# Notebook: A Helical Minibinder on a Glia Maturation Factor Gamma-like Protein

Phe8 was the residue that gave this site its character: an aromatic side chain on a loop near the target's N-terminus, flanked by Leu6 and Lys7. Beside it ran a target helix carrying Pro106, Met110 and Gly114, and farther along lay Tyr98, Cys100 and Arg132. The target was a glia maturation factor gamma-like protein from Porifera (sponges), possibly one domain of it. The binder was an 87-residue minibinder that met the site mainly with its helices 1 and 4.

Structures and binding outcomes alike came from a prediction model; no assay measured any of them. Each variant was compared with the best design so far, the incumbent, and replaced it only if predicted to bind better.

Target sequence: MAESNLKFCTLGPELKEKLKKFHMRKDKDRAAIVMKINKGKTTVIEDECDFDIADKQKGISIEEIVPELPDNDPRYLAYSYSYQHADGRVTYPLVFIYICPEGAHPEQAMLYAGSLKGIVNEAKFTKTYDLRDAEEMTTEWLNGKLGYK

Starting binder, the first incumbent: HILREFLKYFITFLRIFLRQNGFDDEKIFEKIKKKLEEVDKEGTGDLKTQFEKYMKVLRKNLNIDEKEFEEFEDYLKAMYEFFKRRQ

Modelled complex:
Amino acid sequence: MAESNLKFCTLGPELKEKLKKFHMRKDKDRAAIVMKINKGKTTVIEDECDFDIADKQKGISIEEIVPELPDNDPRYLAYSYSYQHADGRVTYPLVFIYICPEGAHPEQAMLYAGSLKGIVNEAKFTKTYDLRDAEEMTTEWLNGKLGYK
Amino acid sequence: HILREFLKYFITFLRIFLRQNGFDDEKIFEKIKKKLEEVDKEGTGDLKTQFEKYMKVLRKNLNIDEKEFEEFEDYLKAMYEFFKRRQ
Repeated sequence: MAESNLKFCTLGPELKEKLKKFHMRKDKDRAAIVMKINKGKTTVIEDECDFDIADKQKGISIEEIVPELPDNDPRYLAYSYSYQHADGRVTYPLVFIYICPEGAHPEQAMLYAGSLKGIVNEAKFTKTYDLRDAEEMTTEWLNGKLGYK
Repeated sequence: HILREFLKYFITFLRIFLRQNGFDDEKIFEKIKKKLEEVDKEGTGDLKTQFEKYMKVLRKNLNIDEKEFEEFEDYLKAMYEFFKRRQ
């Protein structure tokens, strides 16, 4: 009983396995999983996206994720980032982002907000951020949140 | 009215949570819903005061242990803070 027995929306089994593998990645490229709550309001599932990746060696940039996010629906995002510091070191933070547009239906916004703590716990993320506007989700914004640059 | 809108979403959130955790006794839910509506009719305070009153109703009427209630309370606080930020 180290984890909570109470839950709201839970990770779907396929998504849970994918997130487990996502944590165990040894690849240096950036990667993303976009997630949504299903129509039944019980389960968080992957929202499969076809990203246009300009630099396949570096992987998907945060700016390349934004066009795939809906304008008026919330989403969760798991992002495996890479950042090259001025001294040449590279760090690979894992972040979880809740994106809730101002135009989102309030009931959906509350559903995602209420589920967030449990989902982040189940997915084992420690760096969690939220946004009201996907256009604010930029590399500069993320670097600021992480204390880089 | 902001307080009436909050009550609507609080009741929706509560119903989903109870069903997800096997506390889906309809008689208990309807009893709690009526008590929350009574608190709302008496509403003379702000959003925080109403949320605290709703939490008292839940604590007295949900038949779950204190540890489980504290976990549920954390979820409700997250929903409340999100609603408050969007006002």

## The Leu6–Phe8 loop

Gln20Phe + Tyr75Leu + Phe83Arg: the predicted binding outlook was likely negative. On helix 1, the incumbent's Gln20 side chain hydrogen-bonded to the backbone of target Phe8. On helix 4, Tyr75 did the same to target Leu6 and packed against it, while Phe83 had no steady contact. The new side chains could not be placed reliably. Phenylalanine cannot make glutamine's side-chain hydrogen bond, which may explain part of the loss.

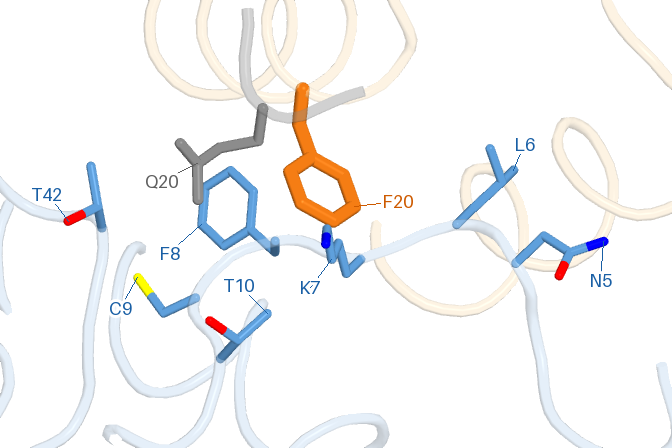
Binder edit Gln20Phe laid onto the earlier design's pose, with the old side chain gray, the new one orange, and target residues including Leu6, Phe8 and Thr42 blue. In every panel, a dashed line is a polar contact in that particular model; the text counts only contacts that most of the models share.

The Gln20Phe + Lys67Leu + Phe82Val variant was set against the incumbent, and its predicted binding was inferior. Gln20Phe again put the bond to Phe8's backbone at risk. Lys67 had only grazed target Met1, whereas Phe82, on helix 4, had packed against Tyr98, Cys100, Met110 and Ala113. Valine offers less surface than phenylalanine, a plausible handicap there, but the model gave no dependable new contacts to test the idea.

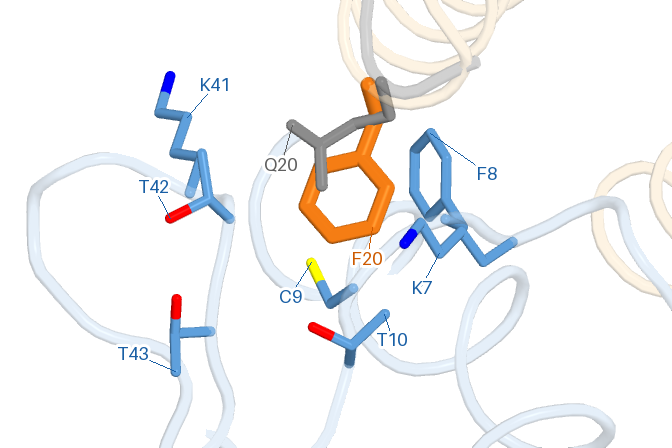
Binder edit Gln20Phe laid onto the earlier design's pose, near target residues Phe8, Thr10, Lys41 and Thr42.

The binder carrying Glu71Met + Phe72Trp + Tyr75Phe was predicted to underperform the incumbent. All three positions lay on helix 4. Glu71 had hydrogen-bonded to target Ser4 and packed on Ser4 and Leu6; Phe72 had only brushed Leu6; Tyr75 had bonded to Leu6's backbone. Methionine and phenylalanine cannot supply those side-chain bonds, a possible cost, though the uncertain pose left the three effects tangled.

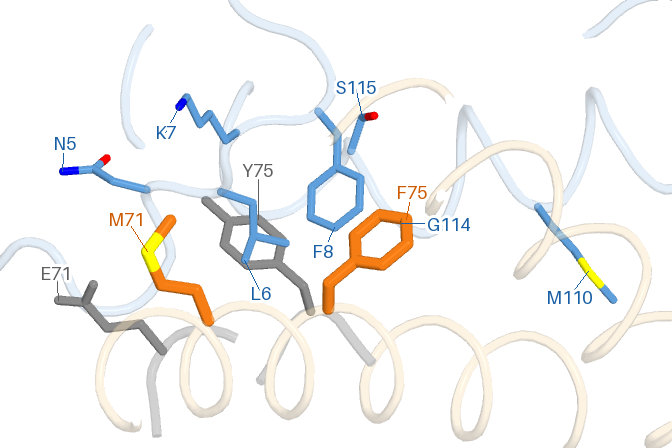
Binder edits Tyr75Phe and Glu71Met near target residues Leu6, Lys7, Phe8 and Met110.

Mutation: Phe13Leu + Glu71Asp; predicted binding call: weakened relative to the incumbent. Phe13, on helix 1, had packed against target Phe8 and Gly114, and Glu71 had held Ser4. Leucine kept the nonpolar character but not the ring; aspartate kept the charge on a shorter side chain. With neither placed confidently, the contacts did not show which replacement mattered.

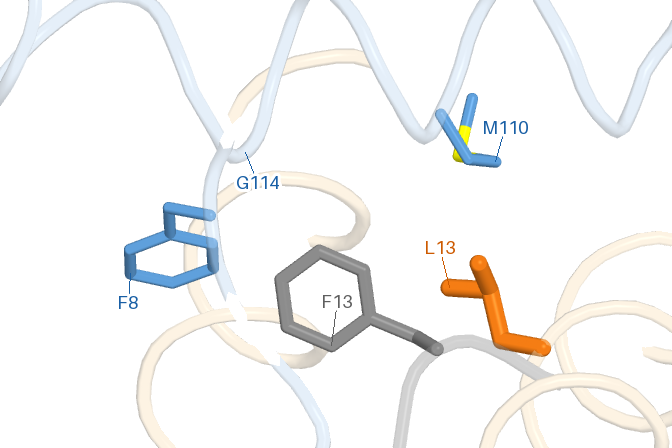
Binder edit Phe13Leu near target residues Phe8, Met110 and Gly114.

Phe17Tyr + Tyr75Met: the predicted binding outlook was likely positive, and this variant became the incumbent. Tyr17, on helix 1, still packed on target Leu6 but no longer on Phe8. Met75 gave up the hydrogen bond to Leu6's backbone yet packed on both Leu6 and Phe8. The unchanged Glu71 gained a bond to Leu6's backbone, while Asn21, Phe23 and Glu68 lost their packing on Leu6. Methionine's long, nonpolar side chain probably suited this greasy pair, although the two edits were not separated.

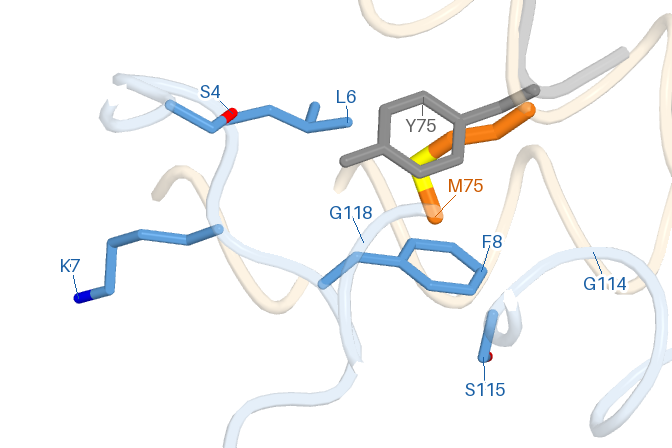
Binder edit Tyr75Met near target residues Leu6, Lys7, Phe8 and Gly114.

## Pro106, Met110 and the Arg132 corner

The Tyr9Asn + Arg86Leu variant was set against the new incumbent, and its predicted binding was far inferior. Tyr9, on helix 1, had packed against target Pro106, Glu107 and Met110. Arg86, near the end of helix 4, had hydrogen-bonded to Cys100's backbone and packed on Arg132 despite their like charges. Asparagine is smaller and more polar than tyrosine, so it probably covered the nonpolar surface poorly. Leucine's share remained unresolved.

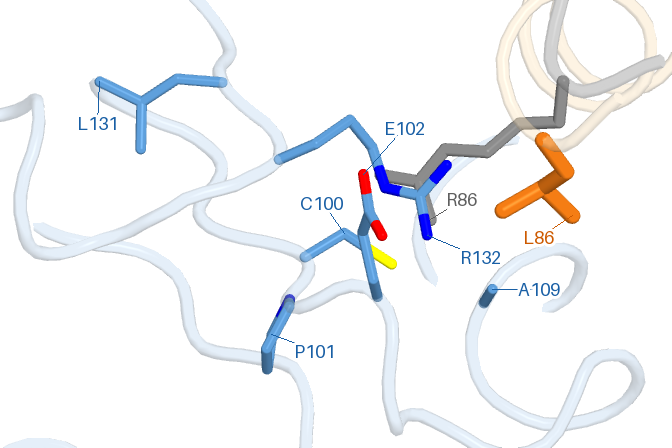
Binder edit Arg86Leu near target residues Cys100, Glu102, Ala109 and Arg132.

The binder carrying Phe13Tyr + Ile16Val was predicted to underperform the incumbent by a wide margin. Phe13 now packed against target Phe8, Met110, Leu111 and Gly114, and its helix 1 neighbor Ile16 against Phe8 and Lys41. Tyrosine added a polar hydroxyl where the surroundings were largely nonpolar, and this may have hurt. Valine was merely a slightly smaller nonpolar side chain. Neither had a trustworthy pose.

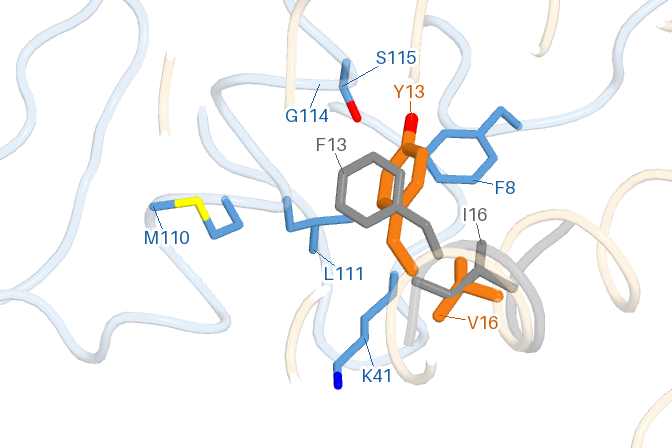
Binder edits Phe13Tyr and Ile16Val laid onto the earlier design's pose, near target residues Phe8, Lys41, Met110 and Leu111.

Mutation: Glu71Val + Met79Asp; predicted binding call: greatly weakened relative to the incumbent. Glu71 had hydrogen-bonded to Ser4 and to the backbone of Asn5 and Leu6, none of which valine's side chain could do. Met79, on helix 4, had packed on target Met110. Aspartate put a negative charge beside that nonpolar partner, the likelier source of trouble, although the pair was tested only together.

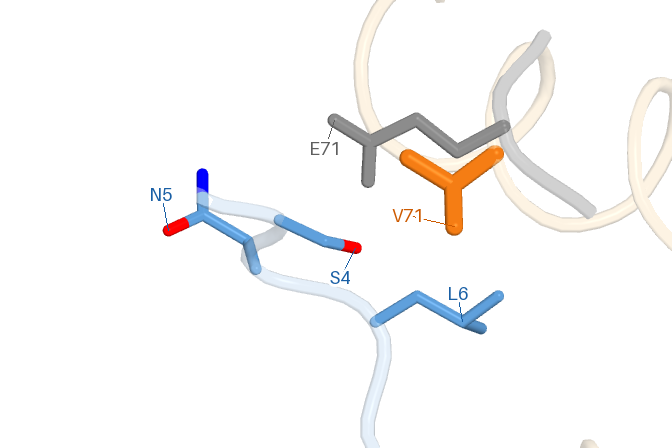
Binder edit Glu71Val laid onto the earlier design's pose, near target residues Ser4, Asn5 and Leu6.

Thr12Ala + Ala78Ile: the predicted binding outlook was likely negative. Thr12, on helix 1, had packed on target Glu107; alanine was smaller and had no hydroxyl. Ala78, on helix 4, had lain close to Ala113 and Gly114 with little real contact. Isoleucine was bulkier and may have crowded that spot, but no reliable pose confirmed it.

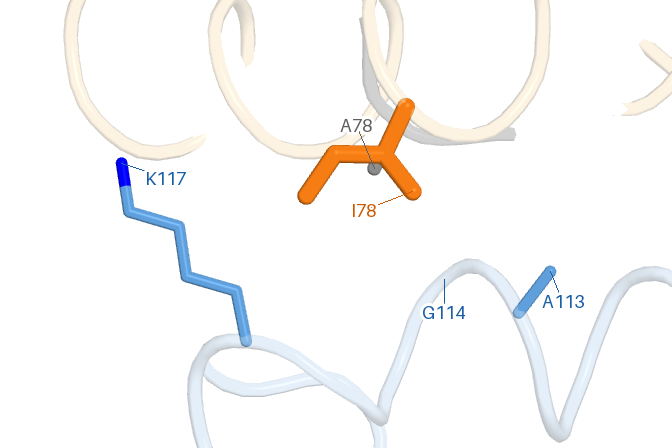
Binder edit Ala78Ile near target residues Ala113, Gly114 and Lys117.

The Ala78Lys + Arg85Phe variant was set against the incumbent, and its predicted binding was far inferior. Arg85, on helix 4, had formed a salt bridge with target Asp130 while sitting near the like-charged Arg132. Phenylalanine carries no charge and could not keep that salt bridge, a likely contributor. Lysine also brought a long, charged side chain to the Ala113–Gly114 surface, so the blame could not be divided.

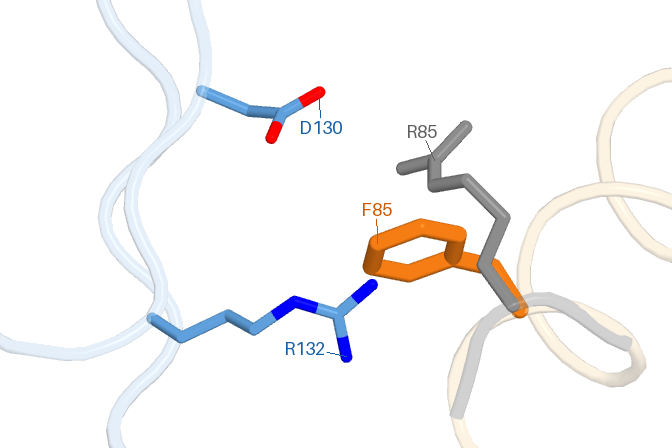
Binder edit Arg85Phe laid onto the earlier design's pose, near target residues Asp130 and Arg132.

## From the Phe8 loop across to Tyr98

The binder carrying Phe13Trp + Tyr17Phe was predicted to underperform the incumbent. Phe13 had touched Phe8, Met110, Leu111 and Gly114 of the target, and Tyr17 had packed on Leu6. Tryptophan was larger than the ring it replaced and may have fitted badly; Tyr17Phe restored the starting residue. The new placements were too uncertain to settle the matter.

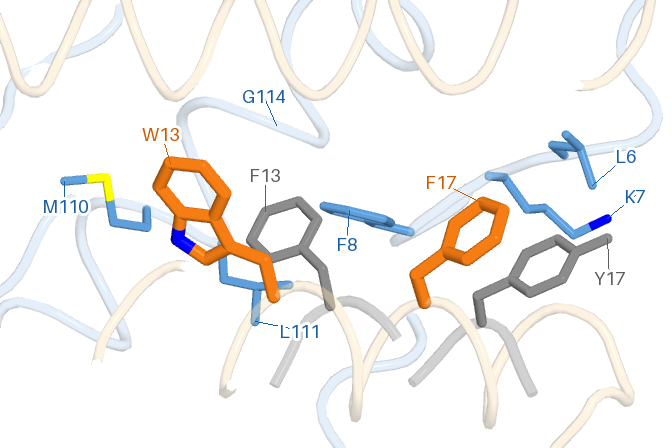
Binder edits Phe13Trp and Tyr17Phe near target residues Leu6, Phe8, Met110 and Leu111.

Mutation: Tyr17Asn + Asn21Glu + Phe82Tyr; predicted binding call: greatly weakened relative to the incumbent. Tyr17 had packed on target Leu6. Asn21, also on helix 1, had hydrogen-bonded to Lys7's backbone, and Phe82 had packed among Tyr98, Cys100, Ala109, Met110 and Ala113. Asparagine removed the aromatic surface facing Leu6, a probable weakness. What the other two replacements contributed could not be told.

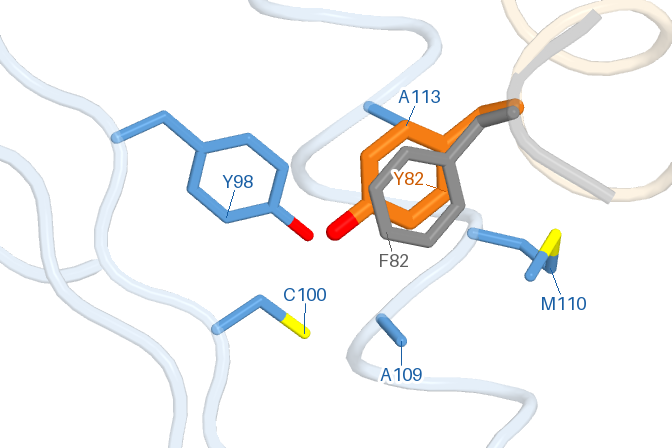
Binder edit Phe82Tyr laid onto the earlier design's pose, near target residues Tyr98, Cys100, Ala109 and Met110.

Glu71Tyr + Arg86Met: the predicted binding outlook was strongly positive, and this variant became the incumbent. Tyr71 kept packing on target Leu6 but lost Glu71's hydrogen bonds. Met86 left Cys100 and Arg132 and packed instead on Pro106 and Ala109. Elsewhere, binder Phe6 gained Met110, Phe13 gained Glu107 and Met79 gained Phe8; Thr12 lost Glu107, Phe13 lost Gly114 and Phe82 lost Met110. Methionine's nonpolar match to Pro106 and Ala109 may have helped, but Tyr71 arrived with it.

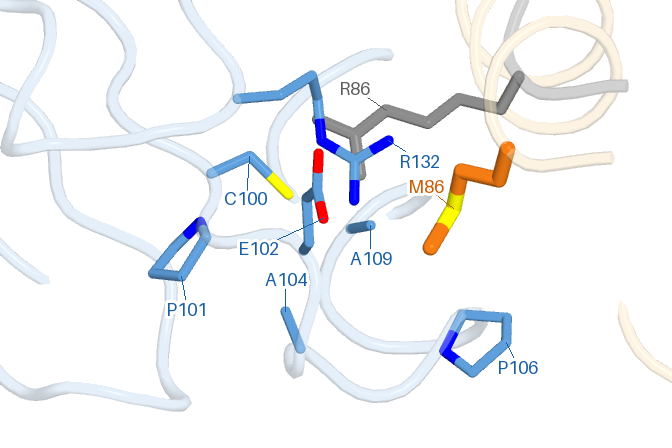
Binder edit Arg86Met near target residues Cys100, Pro106, Ala109 and Arg132.

The Phe13Leu + Gln20Lys variant was set against the incumbent, and its predicted binding was superior, so it took over. Leu13 still packed on target Glu107, Met110 and Leu111 but released Phe8. Lys20 packed on Phe8, losing Gln20's bond to Phe8's backbone and its contact with Thr42. Thr12 regained Glu107, while Ile16 lost Phe8. These mixed exchanges did not explain the gain.

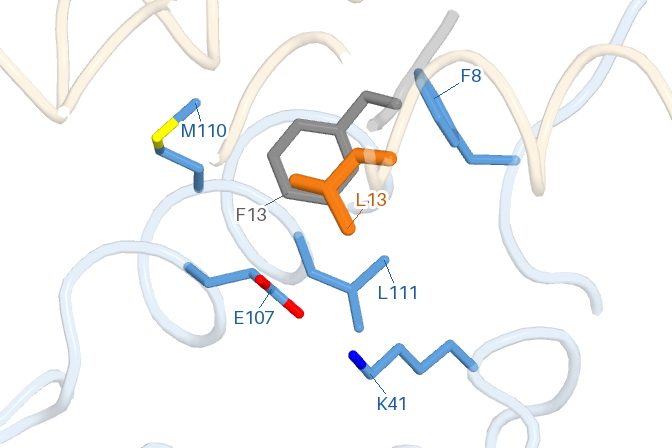
Binder edit Phe13Leu near target residues Phe8, Glu107, Met110 and Leu111.

The binder carrying Glu68Thr + Met79Gln was predicted to underperform the incumbent by a wide margin. Glu68, on helix 4, had only skimmed the Glu3–Leu6 stretch, whereas Met79 had packed on target Phe8, Met110 and Gly114. Glutamine is similar in length to methionine but polar, probably a poor match for Phe8 and Met110. Threonine's part was not isolated.

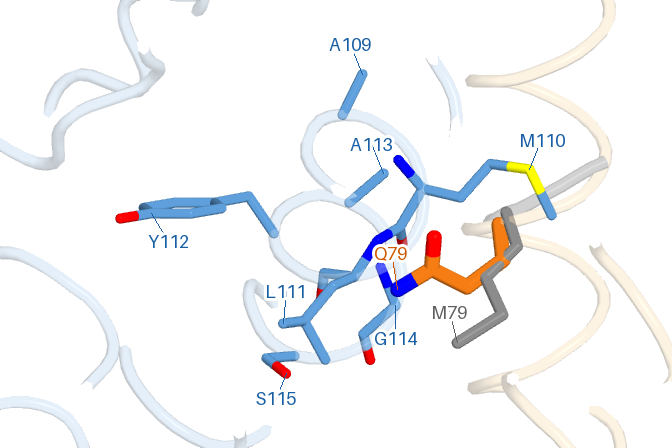
Binder edit Met79Gln laid onto the earlier design's pose, near target residues Met110, Leu111, Ala113 and Gly114.

Mutation: Tyr17Phe + Tyr71Asp + Phe82Glu; predicted binding call: improved relative to the incumbent, which it replaced. Phe17 kept Tyr17's packing on target Leu6, Lys7 and Phe8. Asp71 made no steady contact, where Tyr71 had barely reached Gly118. Glu82 hydrogen-bonded to Tyr98 and still packed on Tyr98, Ala109, Met110 and Ala113. Nearby, Arg85 came to pack on Arg132 despite the like charges, and Met75 gained Leu6. The new bond to Tyr98 may have contributed, but the edits were not tested apart.

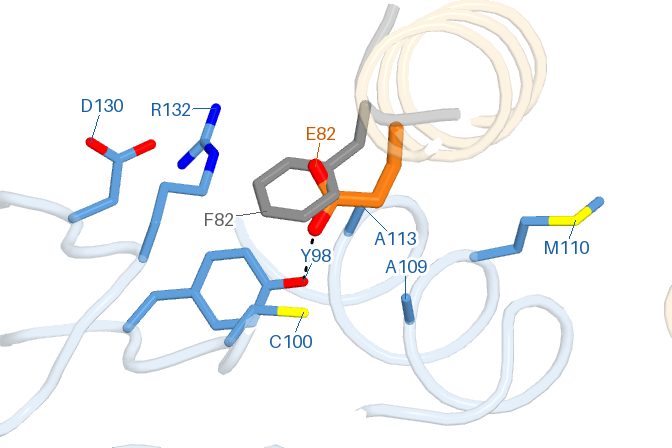
Binder edit Phe82Glu near target residues Tyr98, Cys100, Met110 and Arg132.

## The complete interface

That last variant was the overall best, predicted to bind far better than the starting design. It differed from the start by Phe13Leu + Gln20Lys + Glu71Asp + Tyr75Met + Phe82Glu + Arg86Met; position 17 had returned to phenylalanine.

Best design: HILREFLKYFITLLRIFLRKNGFDDEKIFEKIKKKLEEVDKEGTGDLKTQFEKYMKVLRKNLNIDEKEFEDFEDMLKAMYEEFKRMQ

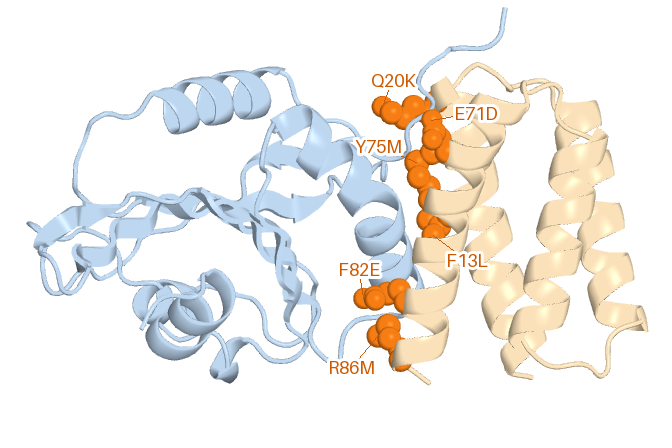
The whole final complex, with the target pale blue, the binder pale orange, and side chains that differ from the start shown as orange spheres.

## What this target wants from a binder

The predictions favored a nonpolar grip on target Leu6, Phe8 and Met110. Binder position 17 suited an aromatic: both phenylalanine and tyrosine appeared in improved variants, while asparagine appeared in a much weaker one. Methionine looked best at 75 and 79. At 79, aspartate and glutamine each accompanied a large predicted loss, so polar replacements there are best avoided, even though neither was tested alone.

Around Pro106, the predictions favored keeping Tyr9 and placing methionine at 86. Leucine at 86 failed only alongside Tyr9Asn, so it was never fairly judged. Position 82 could take glutamate, which met Tyr98 while keeping much of the nonpolar contact.

At 20, a polar or charged side chain was favored over phenylalanine; in the best design, Lys20 hydrogen-bonded to Thr10 and to Thr42's backbone. Asn21, bonded to Lys7's backbone, and Arg85, beside Arg132, were also worth keeping, since their replacements came only in much weaker variants.

Two positions depended on their surroundings. Leu13 and Asp71 were predicted to weaken the starting design when introduced together, yet both belonged to the best one. Position 71 may matter little in itself, as Asp71 touched nothing steadily. The predictions therefore support retesting a failed replacement once its neighbors have changed, and testing edits singly before assigning credit.